A phenylalanine ends the chain of this target, a histidine kinase sequence from Bacillales, and offers a binder an aromatic ring at the edge of a largely hydrophobic site. The binder studied here is a 64-residue minibinder with three helices. Every structure and binding effect described, however plausible, is computed and not measured.

Target sequence: MNVLIQNLLKVAKIDAKAISFDKEPGNLVDTTEEVLNRLQSMISDKNILIDWNAPREIVVIHDKLWMQEALLNLLKNAIEHSKPGGKIMIQAKNSPIYTELVIQDFGEGISAEELPHIFERFYKSSSSKKHGSTGIGLALVKAIIEAHHALITVESEKNAYTKFTIIFMKF

Starting binder: MSEEEYDRKFDEAIEWLEENGIDPEEFFEKLRRILRGHKGYRNPEEVIERFERRWRERRRRRRQ

A model of the two together, with the target as the first chain:
Amino acid sequence: MNVLIQNLLKVAKIDAKAISFDKEPGNLVDTTEEVLNRLQSMISDKNILIDWNAPREIVVIHDKLWMQEALLNLLKNAIEHSKPGGKIMIQAKNSPIYTELVIQDFGEGISAEELPHIFERFYKSSSSKKHGSTGIGLALVKAIIEAHHALITVESEKNAYTKFTIIFMKF
Amino acid sequence: MSEEEYDRKFDEAIEWLEENGIDPEEFFEKLRRILRGHKGYRNPEEVIERFERRWRERRRRRRQ
């Protein structure tokens, strides 16, 4: 069955608290880099420049596999919405009360009209390409992030950039 | 999280602000926006007020 149905089931299970997350202290930098390695062919095929800025280690309590599922969806979205030869900036910063992870592309952008809806289940953007770019993926991202005592926000300007910010709270 | 754990986290953050020369007002504004957007905090203003109170108390003690 297809990825959309699988993601819908995952969102429903998370919302119903039917998933037992295995959250452990782990290096978010490793978690992110493993996803980037998995996406290397997509990155290479589109000649995307990855600008990755992080300390060597940022310890965050998270379920590594579920967090990688969230990051995979975000980074695929960034690659697909980028122009060939485009740039994706990823930055991670740590403080005693939260960790911040930013993923920013400089592609198609999201209009102000669409921006409030991108995390909704079943949302289809009029400007999104079908391949790997679905509102279901972003709904799953939000469900996973919120299950981790974290917040995800988006800033975007049409035809300029999209910036996702994840804040992992430490209290 | 216990009150003792909250207080410890706040004290760590206060030390971090001081060590890095970060403007507390800018930091509290950003934290307020984060907490307001975060579904896990029922009363974000109360959390911020607790943090700010500990900041003011720490600065007063250091001046003494």

That phenylalanine, target F171, is surrounded by binder M1, Y6, F10, Y41 and V47. A target loop carrying S95, P96 and I97 meets the binder's helices, while the second helix lies across strands bearing target Y98, I167 and M169. The binder loop that follows reaches target E146, H149 and A150. Each mutant is compared with the parent, the best design up to that point, and all mutations are in the binder.

The first mutant, E18D, shortens an acidic side chain on the first helix that makes no steady contact with the target. The predicted verdict is an equivalent binder, and the parent stays. D18 is no more engaged than the glutamate, so the lost methylene probably goes unnoticed at the interface.

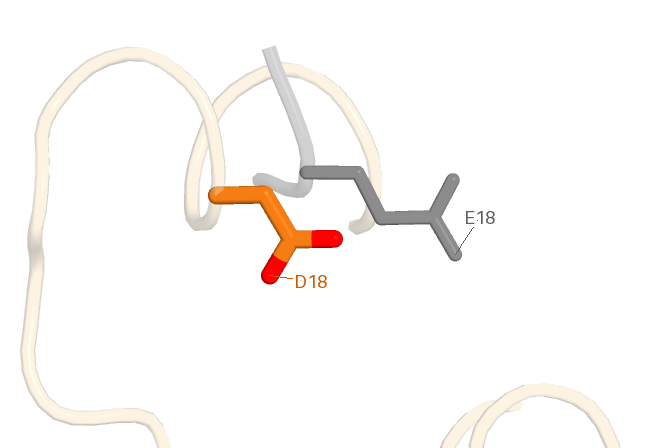
The E18D site, with no target residue near enough to draw; in all close-ups the old side chain is gray, the new one orange and target residues blue. These views use one predicted model apiece and draw its polar contacts as dashes; some don't hold up in repeat predictions, and the text doesn't count them.

F27L/V47L alters two hydrophobic contacts: F27 on the second helix rests against target I97, and V47 on the third against target F171. According to the prediction, the pair makes the binder worse at holding the target. No reliable bound arrangement emerges. Leucine offers less surface than phenylalanine and branches differently from valine, and either change could disturb the fit.

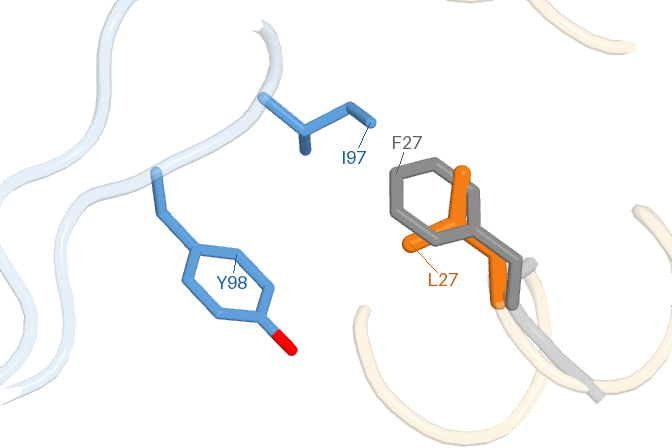
F27L beside target I97 and Y98.

K30R exchanges one positive side chain for another on the second helix, where the lysine forms a salt bridge with target E100. Predicted binding is on par with that of the parent, which is retained. R30 keeps the bridge and adds a hydrogen bond to target Y98. The charge pair seems to be served equally by either residue, and the extra bond brings no evident gain.

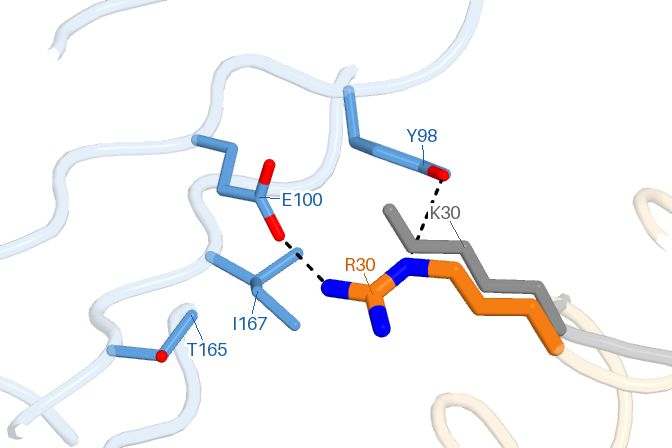
K30R with target Y98, E100, T165 and I167.

K30W/H38Q replaces that lysine together with a loop histidine, which hydrogen-bonds to the backbone of target H149 and A150 and lies against both residues and M169. The computed result is a severely impaired binder. Its position on the target is uncertain. Tryptophan cannot pair with the charge of E100, and glutamine, though able to hydrogen-bond, lacks the flat imidazole ring; their shares of the loss cannot be separated.

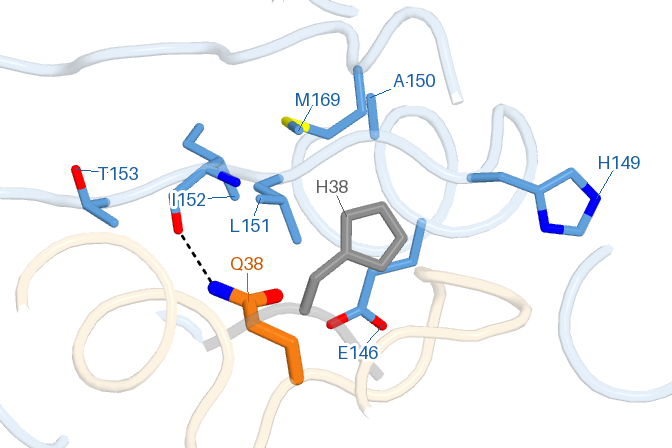
H38Q near target H149, A150, L151 and M169.

L35I rearranges a side chain on the second helix that only grazes target M169 and F171. The model has this mutant holding the target less well, and cannot place it with confidence. So light a contact hardly explains the loss. Isoleucine branches next to the backbone and suits a helix less well, so the cause may lie in the binder's own packing.

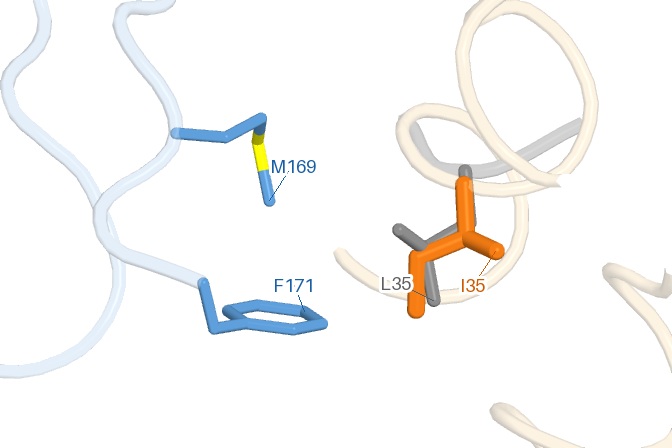
L35I beside target M169 and F171.

F10W/L31W enlarges two hydrophobic residues: F10 on the first helix, which touches target F171, and L31 on the second, which touches target I97 and Y98. Binding is expected to fall far below that of the parent. The mutant finds no convincing place on the target. At least one indole is probably too bulky for a space that the original side chain already fills.

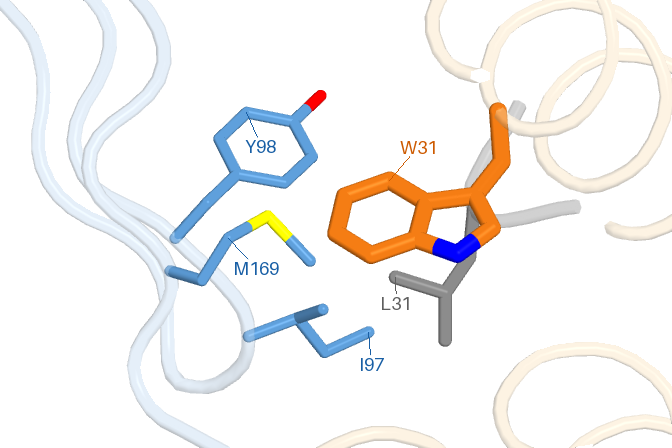
L31W with target I97, Y98 and M169.

E12A/W55Y trims a glutamate on the first helix that leans on target P96, and replaces a tryptophan on the third that has no lasting target contact. The prediction is an improved binder, which becomes the parent. A12 still meets P96, and Y55 remains out of contact. A small, helix-favoring methyl group may suit the nonpolar proline ring better than a carboxylate does, although an indirect contribution from Y55 is also possible.

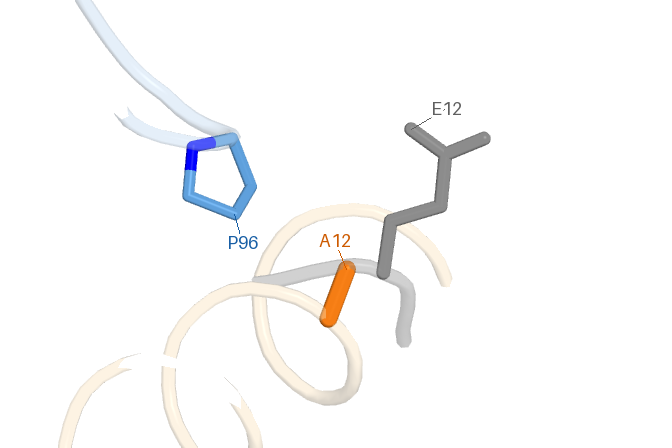
E12A next to target P96.

L35M/H38W changes L35, which in this parent rests on target F171, and the histidine that bonds to the backbone of target H149 and A150. According to the prediction, the binder becomes much worse at holding the target, and no dependable complex is obtained. Tryptophan may be too large to sit where the histidine does, while methionine gives up leucine's branched shape. Neither mutation is tested alone.

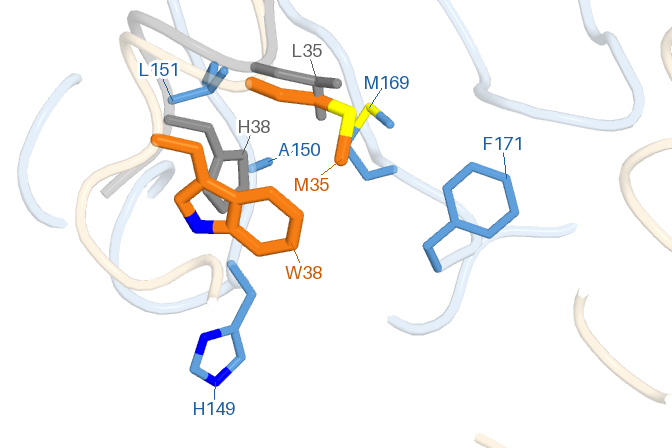
H38W and L35M among target H149, A150, L151, M169 and F171.

G37K adds a side chain at the end of the second helix, where glycine scarcely reaches target L151. Modelled binding is better than that of the parent, and the mutation is carried forward. K37 now lies against L151. The methylene groups of lysine can cover a hydrophobic neighbor while leaving the charge in water, and replacing glycine may also steady the helix.

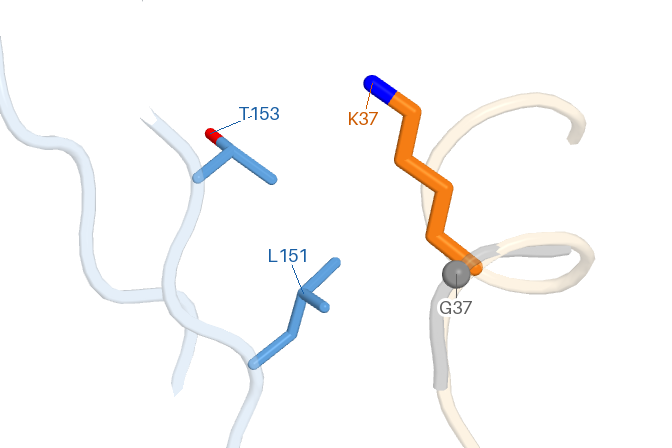
G37K with target L151 and T153.

A13G removes the methyl group with which this position on the first helix touches target I97. The predicted outcome is a greatly weakened binder. G13 only brushes P96 and I97, and contact with target M169 passes from binder I34 to L35. Glycine probably leaves a gap and loosens the helix, and the shift on the neighboring helix suggests that the effect spreads.

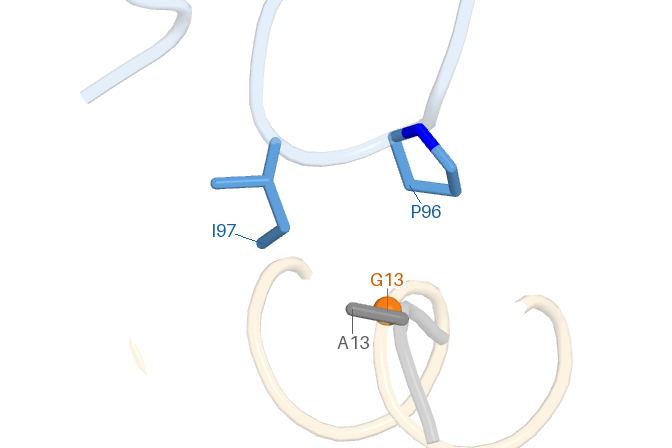
A13G beside target P96 and I97.

K37Q/Y41L replaces the lysine on target L151 and a loop tyrosine with several roles. Y41 hydrogen-bonds to target H149 and the backbone of F171, and lies against both of them and M169. The calculation makes this mutant far worse at holding the target. Q37 still covers L151, but L41 has no steady contact; binder F10 also loses F171, and H38 loses A150. The tyrosine is the likelier cause, since leucine supplies neither its ring nor its hydroxyl, though the two mutations are not separated.

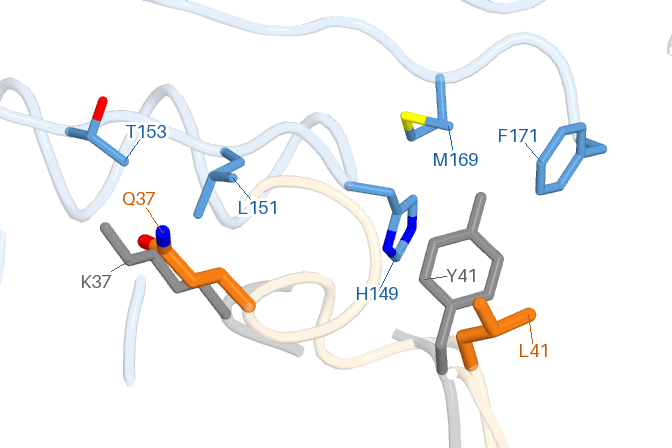
Y41L and K37Q with target H149, L151, T153, M169 and F171.

L31A cuts back the leucine that sits against target I97 and Y98. Predicted binding is much poorer than the parent's, with no trustworthy placement of the binder. Alanine presumably leaves a cavity in the hydrophobic center of the interface. Together with the earlier mutant containing L31W, this suggests a space suited to a medium-sized side chain.

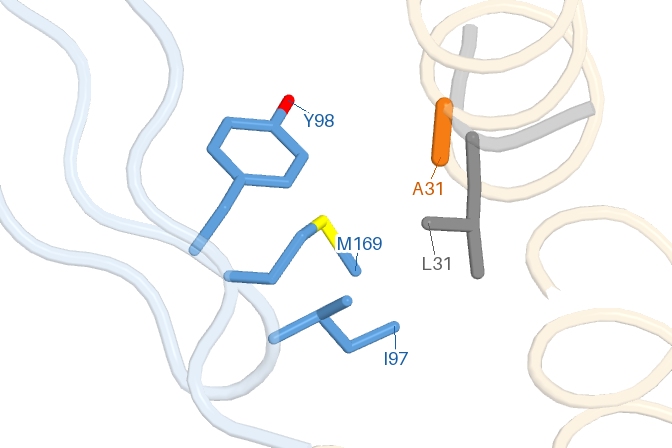
L31A with target I97, Y98 and M169.

A13L/I34L enlarges the alanine facing target I97 and reshapes an isoleucine on the second helix that touches target Y98, I167 and M169. The computed verdict is a strongly impaired binder, whose bound orientation is unresolved. Leucine may crowd position 13, where glycine seemed too small, or fit the strand surface less closely than isoleucine does at 34.

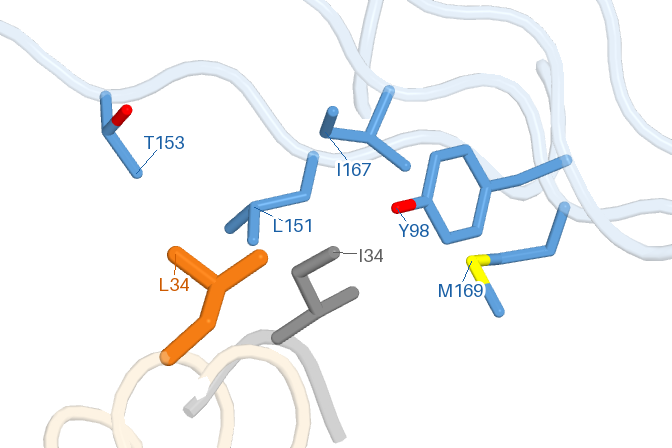
I34L, with the mutant laid onto the earlier design's pose, near target Y98, I167 and M169.

F10M/I34K replaces the ring beside target F171 and the same isoleucine. According to the prediction, the binder's hold on the target becomes far weaker. M10 still touches F171, but K34 retains only a glancing contact with I167. The first helix appears to shift: A13 gains F171, and W16 and L17 gain I97, while M1 loses F171 and A12 loses P96. The salt bridge from K30 to target E100 also disappears. A charge on the hydrophobic strand surface is a plausible cause, although F10M may contribute.

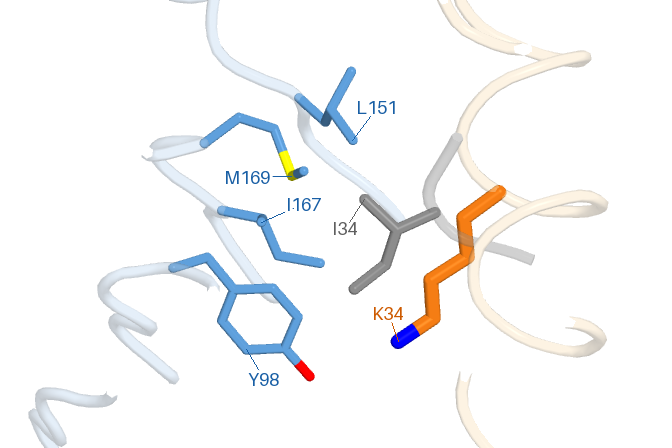
I34K with target Y98, L151, I167 and M169.

K9Y/V47I changes a lysine on the first helix that lies against target K170, and the valine that touches target F171. Binding is predicted to exceed the parent's, and both mutations are adopted. Y9 hydrogen-bonds to the backbone of K170 and rests on both K170 and F171, while I47 keeps the contact with F171. The gain comes even though I34 and H38 lose touch with M169 and H38 gives up its bond to A150. Removing a positive charge beside a target lysine and enclosing the terminal ring more fully may both help, but neither mutation can be credited alone.

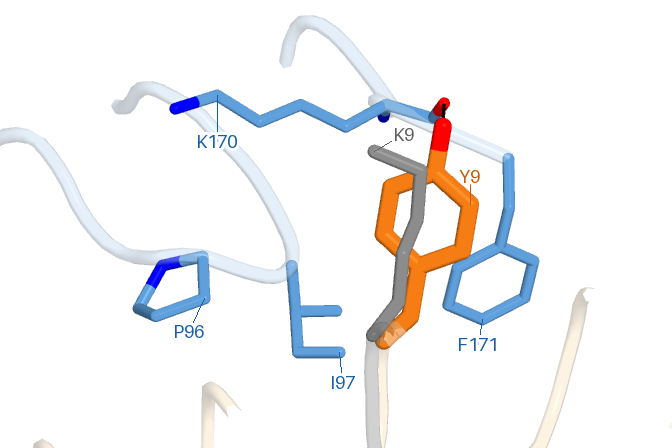
K9Y with target P96, I97, K170 and F171.

K30R/E45D revisits the salt bridge to target E100 and shortens a glutamate on the third helix that has no steady target partner. The model returns an equivalent binder, leaving the parent in place. R30 keeps the bridge and bonds to Y98, D45 stays unengaged, and H38 regains its bond to the backbone of A150. Again, added hydrogen bonds do not translate into a predicted advantage.

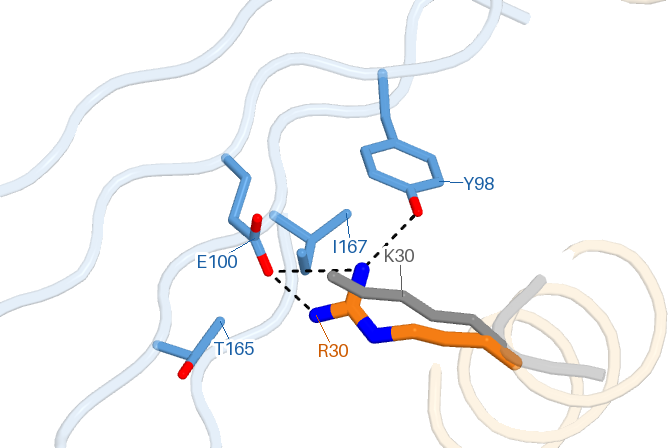
K30R near target Y98, E100, T165 and I167.

K30R/R63A combines the same exchange at the E100 salt bridge with removal of an arginine near the binder's C-terminus, which does not engage the target. The mutant is predicted to hold the target about as well as the parent, and is not adopted. R30 forms the bridge, this time without the bond to Y98, A63 makes no steady contact, and A13 loses its contact with target P96. Lysine and arginine appear interchangeable at position 30.

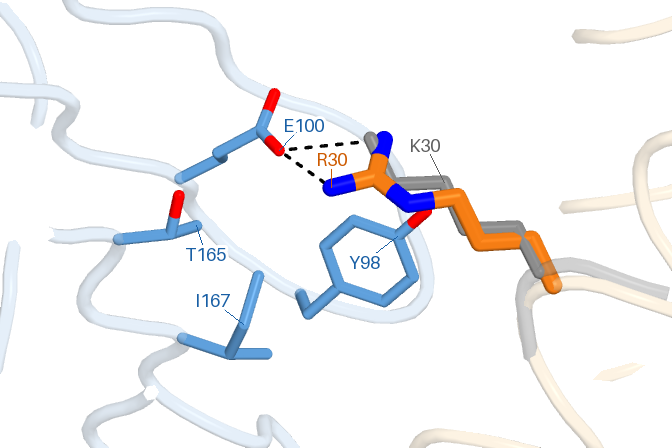
K30R in the K30R/R63A mutant, with target Y98, E100, T165 and I167.

The best design overall is therefore K9Y/E12A/G37K/V47I/W55Y. It is predicted to bind far better than the starting binder, and its interface is modelled with confidence.

Final binder: MSEEEYDRYFDAAIEWLEENGIDPEEFFEKLRRILRKHKGYRNPEEIIERFERRYRERRRRRRQ

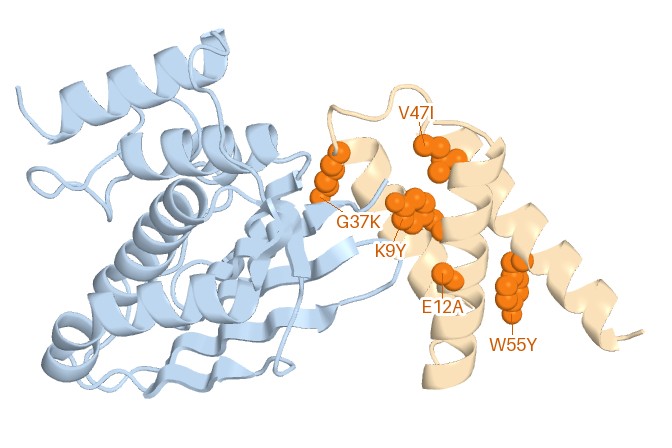
The whole final complex, with the target pale blue, the binder pale orange and side chains that differ from the start as orange spheres.

The predictions favor a closely fitted hydrophobic center. Target P96 and I97 are well met by alanines at binder positions 12 and 13, with W16, F27 and F51 alongside. The surface formed by target I97, Y98 and I167 favors medium-sized aliphatic residues, leucine at 31 and isoleucine at 34, and leucine is preferred to isoleucine at neighboring position 35. Target F171 favors an aromatic and aliphatic surround that includes Y6, Y9, Y41 and I47, with Y9 and Y41 also hydrogen-bonding to the target's last stretch of backbone.

Around this center, the favored designs keep H38 and Y41 against target H149, lysine or arginine at 30 opposite E100, K39 opposite E146, and a long side chain such as lysine at 37 over L151. Conservative changes at 18 and 45, and alanine at 63, appear to matter little. The predictions argue against glycine at 13 and alanine at 31. With less certainty, because the mutations come in pairs, they also argue against tryptophan in the fitted positions, a charge at 34, and replacement of the rings at 38 and 41.